# Editing a nanobody against a BolA family transcriptional regulator

The site on this BolA family transcriptional regulator posed a mixed chemical problem. A binder had to cover nonpolar side chains on a helix and a loop while accommodating nearby charges and the backbone hydrogen-bonding groups of an exposed strand.

Target: MSKTGEKRQGDPGADPGAELRRRLEAALRPCRLEVLDEGHLHLGHAAAGRGHYRVRIVAEAFRGLPPLERHRRVYAAAGDLLPGRIHALAVEARSPEEA

Starting nanobody: QVQLVESGGGLVQAGGSLRLSCAASGRFLIIERMGWYRQAPGKQRELVAAIKSDGKIEYGDFVKGRFTISRGNAKNTVYLQMNSLSVEDTAVYYCAAQAILGDDDDDDDMTFEGYWGQGTQVTVSS

Co-folded model of the target and the binder:
Amino acid sequence: MSKTGEKRQGDPGADPGAELRRRLEAALRPCRLEVLDEGHLHLGHAAAGRGHYRVRIVAEAFRGLPPLERHRRVYAAAGDLLPGRIHALAVEARSPEEA
Amino acid sequence: QVQLVESGGGLVQAGGSLRLSCAASGRFLIIERMGWYRQAPGKQRELVAAIKSDGKIEYGDFVKGRFTISRGNAKNTVYLQMNSLSVEDTAVYYCAAQAILGDDDDDDDMTFEGYWGQGTQVTVSS
């Protein structure tokens, strides 16, 4: 808690994937969470190839939510990581019953 | 797949006003967040203002009520009204958008992607 209260800016030395995981865990309390760096799958893309992540997340918070709302919850948790530190974020969001 | 076109930059006297616009086009399900960043020489790009699809607005700390972001009728256009400009506001202003791509019938593979405009120069003379 105290460590997250300093600044909202991204830590230049911090791994954006690790920070994304931390934010998703805090905001959504998932039963399962994978944060995968898929930047290597996009090396042939123009300058936008870096900062590609995939999130696979299972959380009670998604129960009863339509897919677009689930993705918006994940996006909200990522906060200022987009667009500066994360260019693209692919999301697979399920409730525990769907997992 | 999303293209951003900005306009409205230029030279203005300190204390003056300027209005930037940015329009998004292309293929997307929804633009989740759209707004403006700026970059002055030797500085890092910083948030100026953004508006989310739910209408919530974010401003950079330096704005201090001087700038107002708004959305056009088509919701694919944003405007930045900049008042009380000072020399410290001189920068290249970049439109930015974060869009949700994918098929609304196939929920397993939606992607948020970020897009940038080419930038428009704002120069404030004293």

Every structure and binding outcome here came from computation rather than experiment. Numbering runs sequentially along each chain, not by an antibody scheme. Edited residues belong to the binder and their contact partners to the target. Each trial started from the baseline, the best design so far.

## Trial 1: Gln98 to Glu, Met110 to Phe, Gly114 to Lys

In the binder's CDR3 loop, Gln98 hydrogen-bonded to target Tyr75, Met110 lay against Pro67 and His71, and Gly114 paired with the His87 backbone. The variant was predicted to bind worse than the baseline. It could not be placed reliably, so no single edit could be blamed.

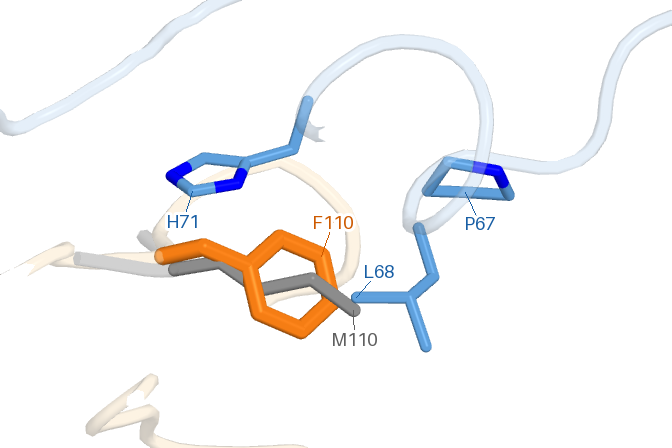
Met110 to Phe, with the old side chain gray, the new one orange, and target Pro67, Leu68 and His71 blue. The close-ups each come from a single predicted structure, whose polar contacts are dashed; some don't hold up in repeat predictions, and the text doesn't count them.

## Trial 2: Phe112 to Thr

Phe112 rested against target His71 and Tyr75 and paired with the Leu89 backbone. A large enhancement in predicted binding followed, and this became the baseline. Threonine kept the backbone pairing and Tyr75 contact while hydrogen-bonding to His71. A small polar group probably suited this spot better than a bulky ring.

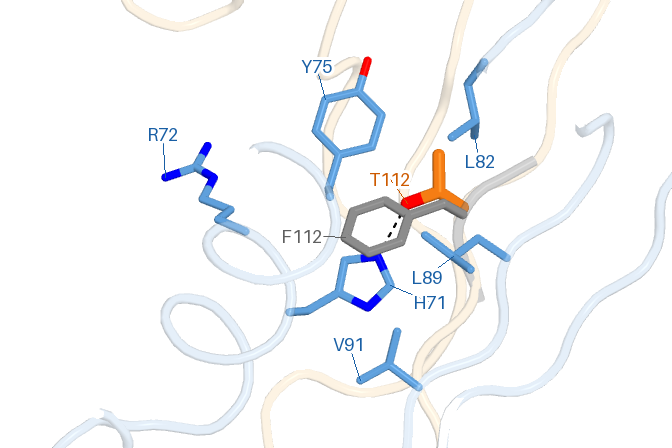
Phe112 to Thr near target His71, Tyr75 and Leu89.

## Trial 3: Ile30 to Gln, Met110 to Leu, Thr112 to Tyr, Gly114 to Tyr

Ile30 grazed target Arg72, Met110 now touched Pro67, Leu68 and His71, Thr112 bonded to His71, and Gly114 to His87. Against the baseline, computed binding was far inferior. No dependable pose emerged, though restoring a ring at 112 was a plausible culprit.

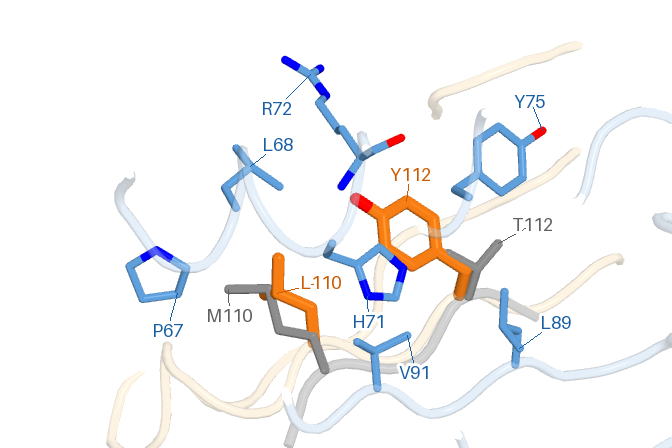
Thr112 to Tyr and Met110 to Leu, overlaid on the earlier pose near target Pro67, His71 and Tyr75.

## Trial 4: Ile30 to Tyr

Ile30, in CDR1, made only glancing contact with target Arg72. With tyrosine, the modelled complex seemed much more loosely bound. The ring likewise just brushed Arg72, so the contacts did not explain the loss.

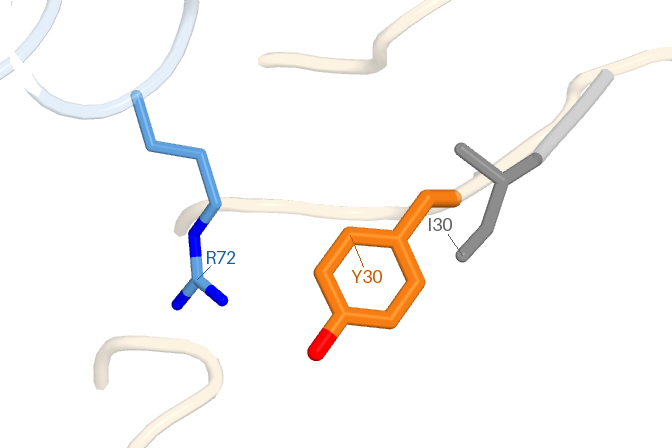
Ile30 to Tyr beside target Arg72.

## Trial 5: Asp104 to Ala

Asp104, in CDR3, had no lasting target contact. The outcome was no real change in predicted binding, and the baseline stayed. Alanine found no partner either, suggesting that this side chain mattered little.

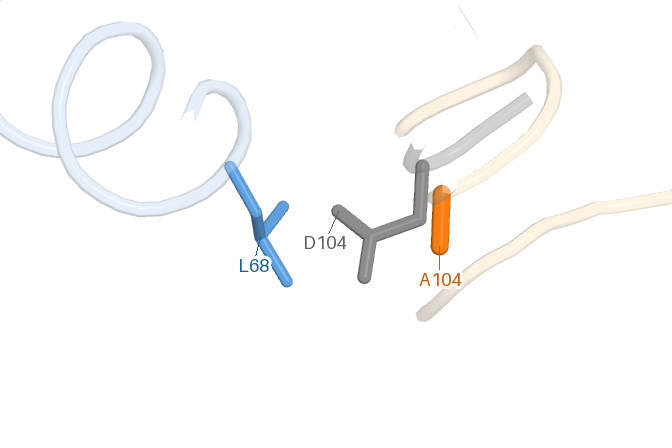
Asp104 to Ala, shown with target Leu68.

## Trial 6: Glu32 to Arg, Asp107 to Arg, Gly114 to Glu

Glu32 formed a salt bridge with target Arg72, Asp107 touched Pro67, and Gly114 bonded to His87. This binder was predicted to stick far worse than the baseline. Its placement was uncertain, but arginine at 32 may have turned attraction to Arg72 into repulsion.

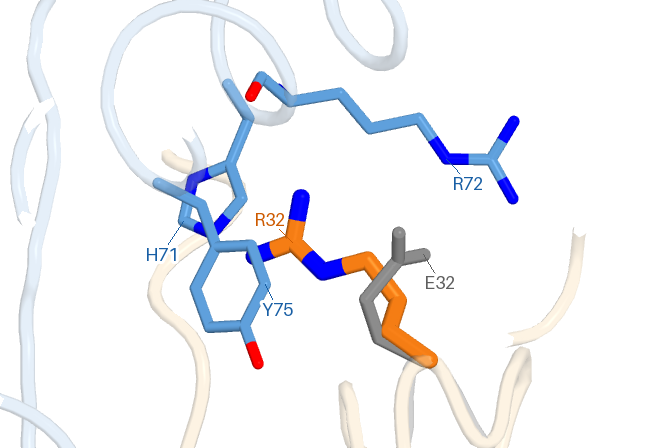
Glu32 to Arg, overlaid on the earlier pose near target His71, Arg72 and Tyr75.

## Trial 7: Ile31 to Val, Met110 to Phe, Gly114 to Glu

Ile31 had no regular partner, Met110 covered target Pro67, Leu68 and His71, and Gly114 held His87 through its backbone. Predicted binding improved, and all three edits entered the baseline.

Val31 stayed out of contact, while Phe110 covered the same helical patch. Glu114 kept the backbone pairing, touched Pro83 and hydrogen-bonded to His87 through its side chain. Binder Asp109 switched its salt bridge from target Arg54 to Arg94. Fuller packing at 110 and 114 may have helped, though neither edit was isolated.

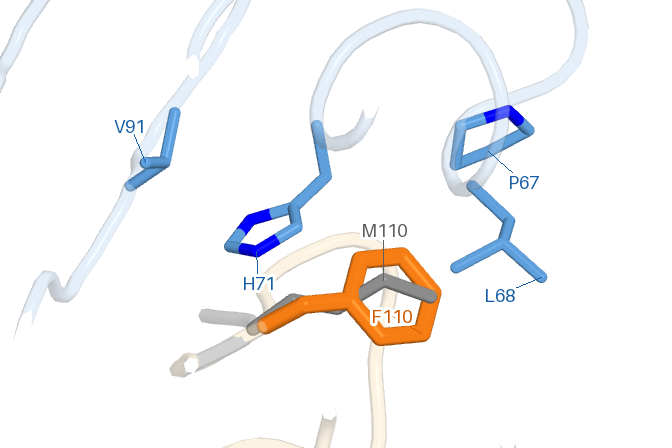
Met110 to Phe near target Pro67, Leu68, His71 and Val91.

## Trial 8: Arg33 to Leu, Thr111 to Asn, Glu114 to Thr

Arg33 skimmed target Tyr75 and Pro83, Thr111 sat on Ala90, and Glu114 engaged Pro83 and His87. Beside the baseline, the variant's modelled binding was far inferior. No trustworthy pose resulted, so disruption of the His87 contacts remained only a guess.

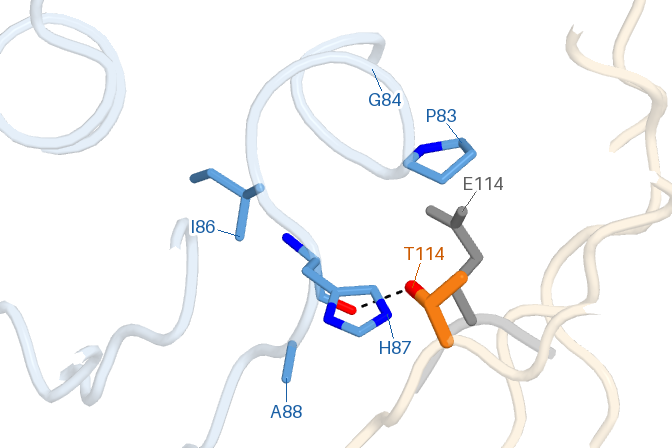
Glu114 to Thr near target Pro83, Gly84 and His87.

## Trial 9: Ile100 to Phe

Ile100 nestled against target Leu68 and His71. With phenylalanine, the computed complex seemed far looser. The ring touched the same residues, but binder Ser53 lost its hydrogen bond to target Arg72. The extra bulk perhaps shifted neighbouring loops.

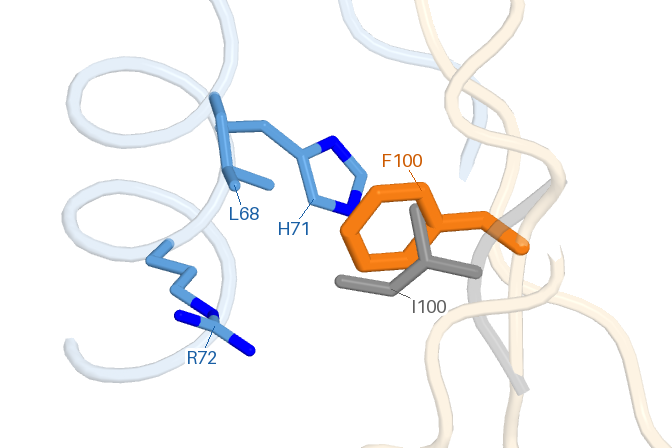
Ile100 to Phe near target Leu68, His71 and Arg72.

## Trial 10: Lys56 to Ser, Gln98 to Asn, Asp109 to Asn, Glu113 to Thr

Lys56 lacked a stable contact, Gln98 met target Tyr75 and Leu82, and Glu113 brushed His87 and Ala88. Asp109 bridged to Arg94 but lay near the similarly charged Glu92. The outcome was a predicted gain in binding, and all four edits were carried forward.

Asn98 kept the hydrogen bond to Tyr75 and added one to the Leu82 backbone. Asn109 gave up both the salt bridge and the like-charge pairing, Thr113 settled against His87, and Ser56 remained free. Added bonding and reduced repulsion may both have contributed.

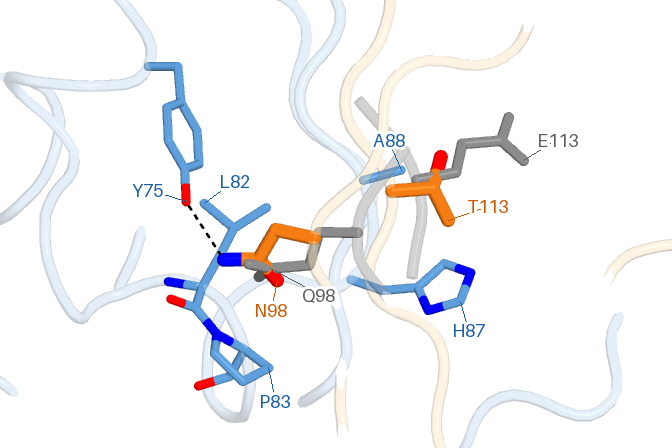
Gln98 to Asn and Glu113 to Thr near target Tyr75, Leu82 and His87.

## Trial 11: Leu29 to Tyr, Asp108 to Glu, Phe110 to Tyr, Glu114 to Arg

Leu29 touched target Leu68, Asp108 grazed Pro67, Phe110 covered the helical patch, and Glu114 bonded to Gly84 and His87. The edited binder was expected to hold far worse than the baseline. Glu108 reached Pro67 and Tyr110 kept the ring's contacts, but Tyr29 left Leu68 and Arg114 lacked glutamate's side-chain bonds. Those losses may have outweighed arginine's new bond to the Pro83 backbone.

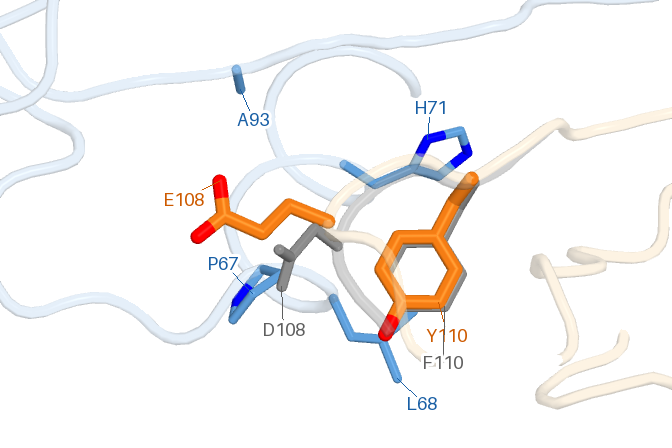
Phe110 to Tyr and Asp108 to Glu near target Pro67, Leu68 and His71.

## Trial 12: Thr112 to Arg

Thr112 hydrogen-bonded to target His71 and fitted against Tyr75 and Leu82. The edit severely impaired predicted binding. The model settled on no clear arrangement, but arginine, like phenylalanine, was probably too large here.

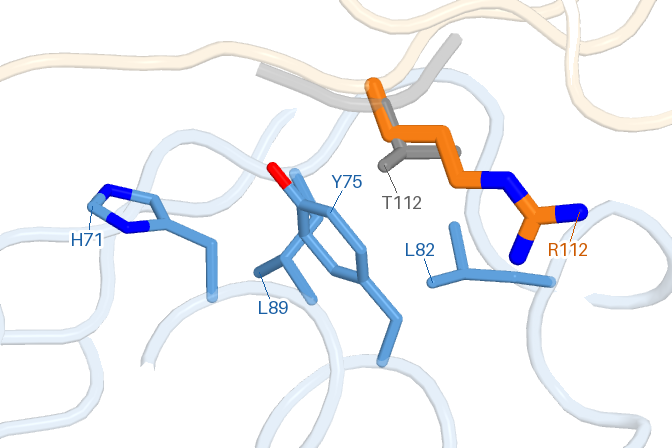
Thr112 to Arg near target His71, Tyr75, Leu82 and Leu89.

## Trial 13: Asn109 to Asp, Thr111 to Val, Thr113 to Lys, Glu114 to Lys

Asn109 touched target Glu92, Thr111 lay on Leu89 and Ala90, and Thr113 and Glu114 met His87. Compared with the baseline, computed binding was far poorer. Val111 preserved its contacts, while Asp109 regained the Arg94 bridge but again put a negative charge beside Glu92. Lys113 moved to Ala88, Lys114 lacked the side-chain bond to His87, and binder Tyr37 and Trp116 left target Pro83. A disturbed fit around the target loop plausibly contributed.

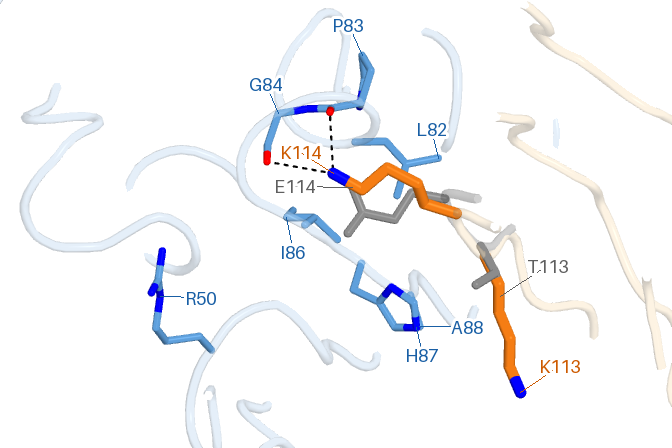
Glu114 to Lys and Thr113 to Lys near target Pro83, His87 and Ala88.

## Trial 14: Phe110 to Ile

Phe110 spanned target Pro67, Leu68 and His71. With isoleucine, the modelled complex seemed more loosely bound. Backbone bonds survived, but Ile110 missed Leu68, and binder Ile30 and Ser53 lost their helix contacts. The shorter, branched side chain apparently lacked the necessary reach.

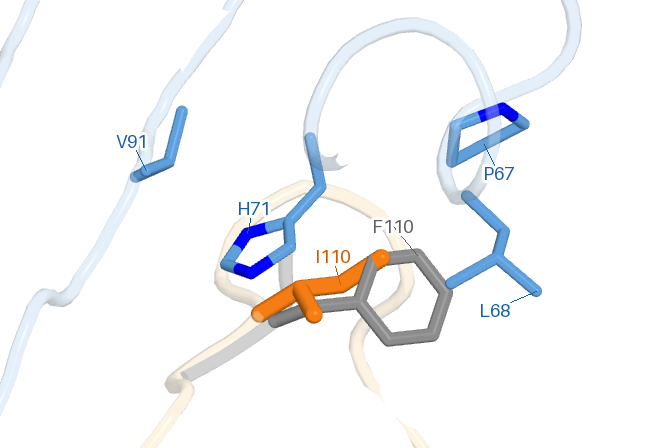
Phe110 to Ile near target Pro67, Leu68, His71 and Val91.

## Trial 15: Glu32 to Asp, Ala96 to Pro, Asp108 to Asn, Thr111 to Arg

Glu32 bridged to target Arg72, Ala96 and Asp108 skimmed Pro83 and Pro67 respectively, and Thr111 rested on Leu89 and Ala90. The result was a large predicted loss of binding. Pro96 and Asn108 made firmer contacts, but Asp32 lost the salt bridge and Arg111 hardly met the strand. Aspartate may have been too short despite keeping the charge.

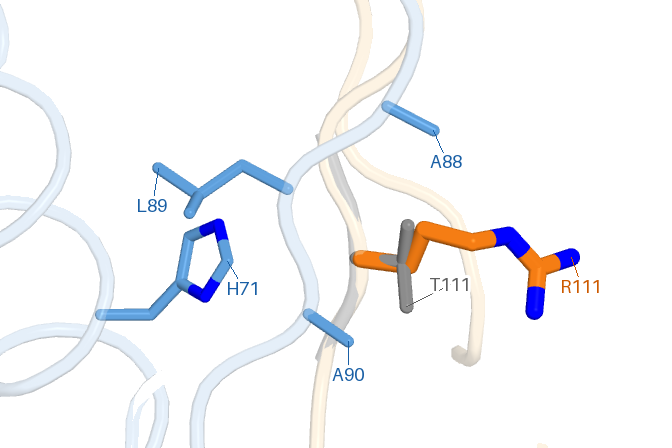
Thr111 to Arg near target His71, Leu89 and Ala90.

## Trial 16: Phe110 to Ser

Phe110 lay across the target helix and paired with the Val91 backbone. The serine variant was predicted to stick far worse than the baseline. No reliable pose was found, but so small and polar a residue probably left Pro67 and Leu68 uncovered.

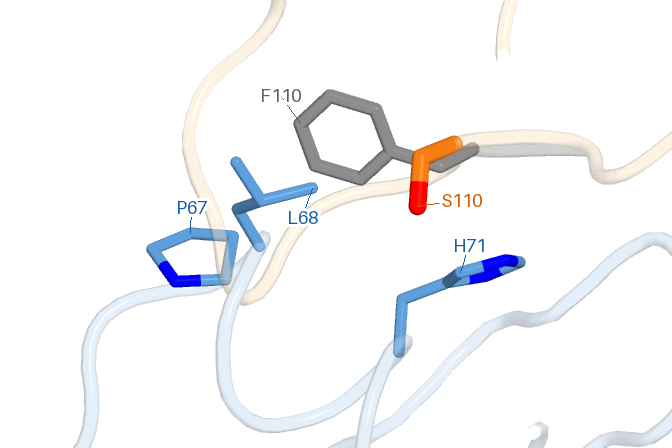
Phe110 to Ser, overlaid on the earlier pose near target Pro67, Leu68 and His71.

## What this target wants from a binder

The best design came from trial 10 and was predicted to bind far better than the starting nanobody. It carried Val31, Ser56, Asn98, Asn109, Phe110, Thr112, Thr113 and Glu114.

Final sequence: QVQLVESGGGLVQAGGSLRLSCAASGRFLIVERMGWYRQAPGKQRELVAAIKSDGSIEYGDFVKGRFTISRGNAKNTVYLQMNSLSVEDTAVYYCAANAILGDDDDDDNFTTTEYWGQGTQVTVSS

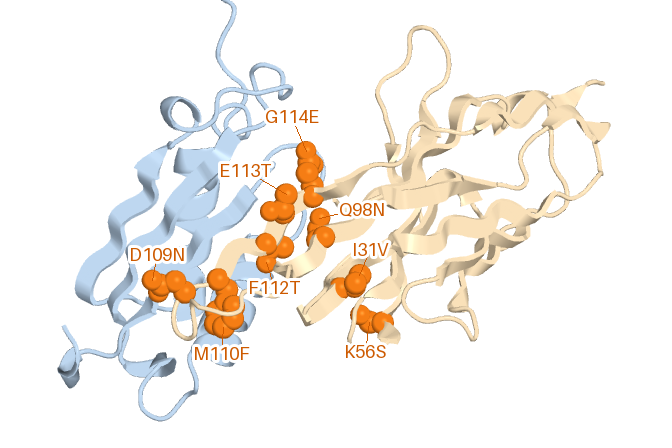
The final complex, with the target pale blue, the binder pale orange and side chains that differ from the start as orange spheres.

The predictions favored a CDR3 whose backbone at 110, 112 and 114 paired with target Val91, Leu89 and His87. Single edits supported a broad hydrophobic phenylalanine at 110, a small hydrogen-bonding threonine at 112, and isoleucine over the aromatics tried at 30 and 100.

Grouped edits gave weaker support to binder Glu32 facing target Arg72, Asn98 bonding to Tyr75 and Leu82, neutral Asn109 beside Glu92, and Glu114 bonding to His87. Framework Tyr37 and Trp116 completed the interface against target Pro83.

The predictions argued against bulk at binder position 112 and against shrinking 110. Less certainly, they disfavored a positive charge at 114 and shortening or reversing the charge of Glu32.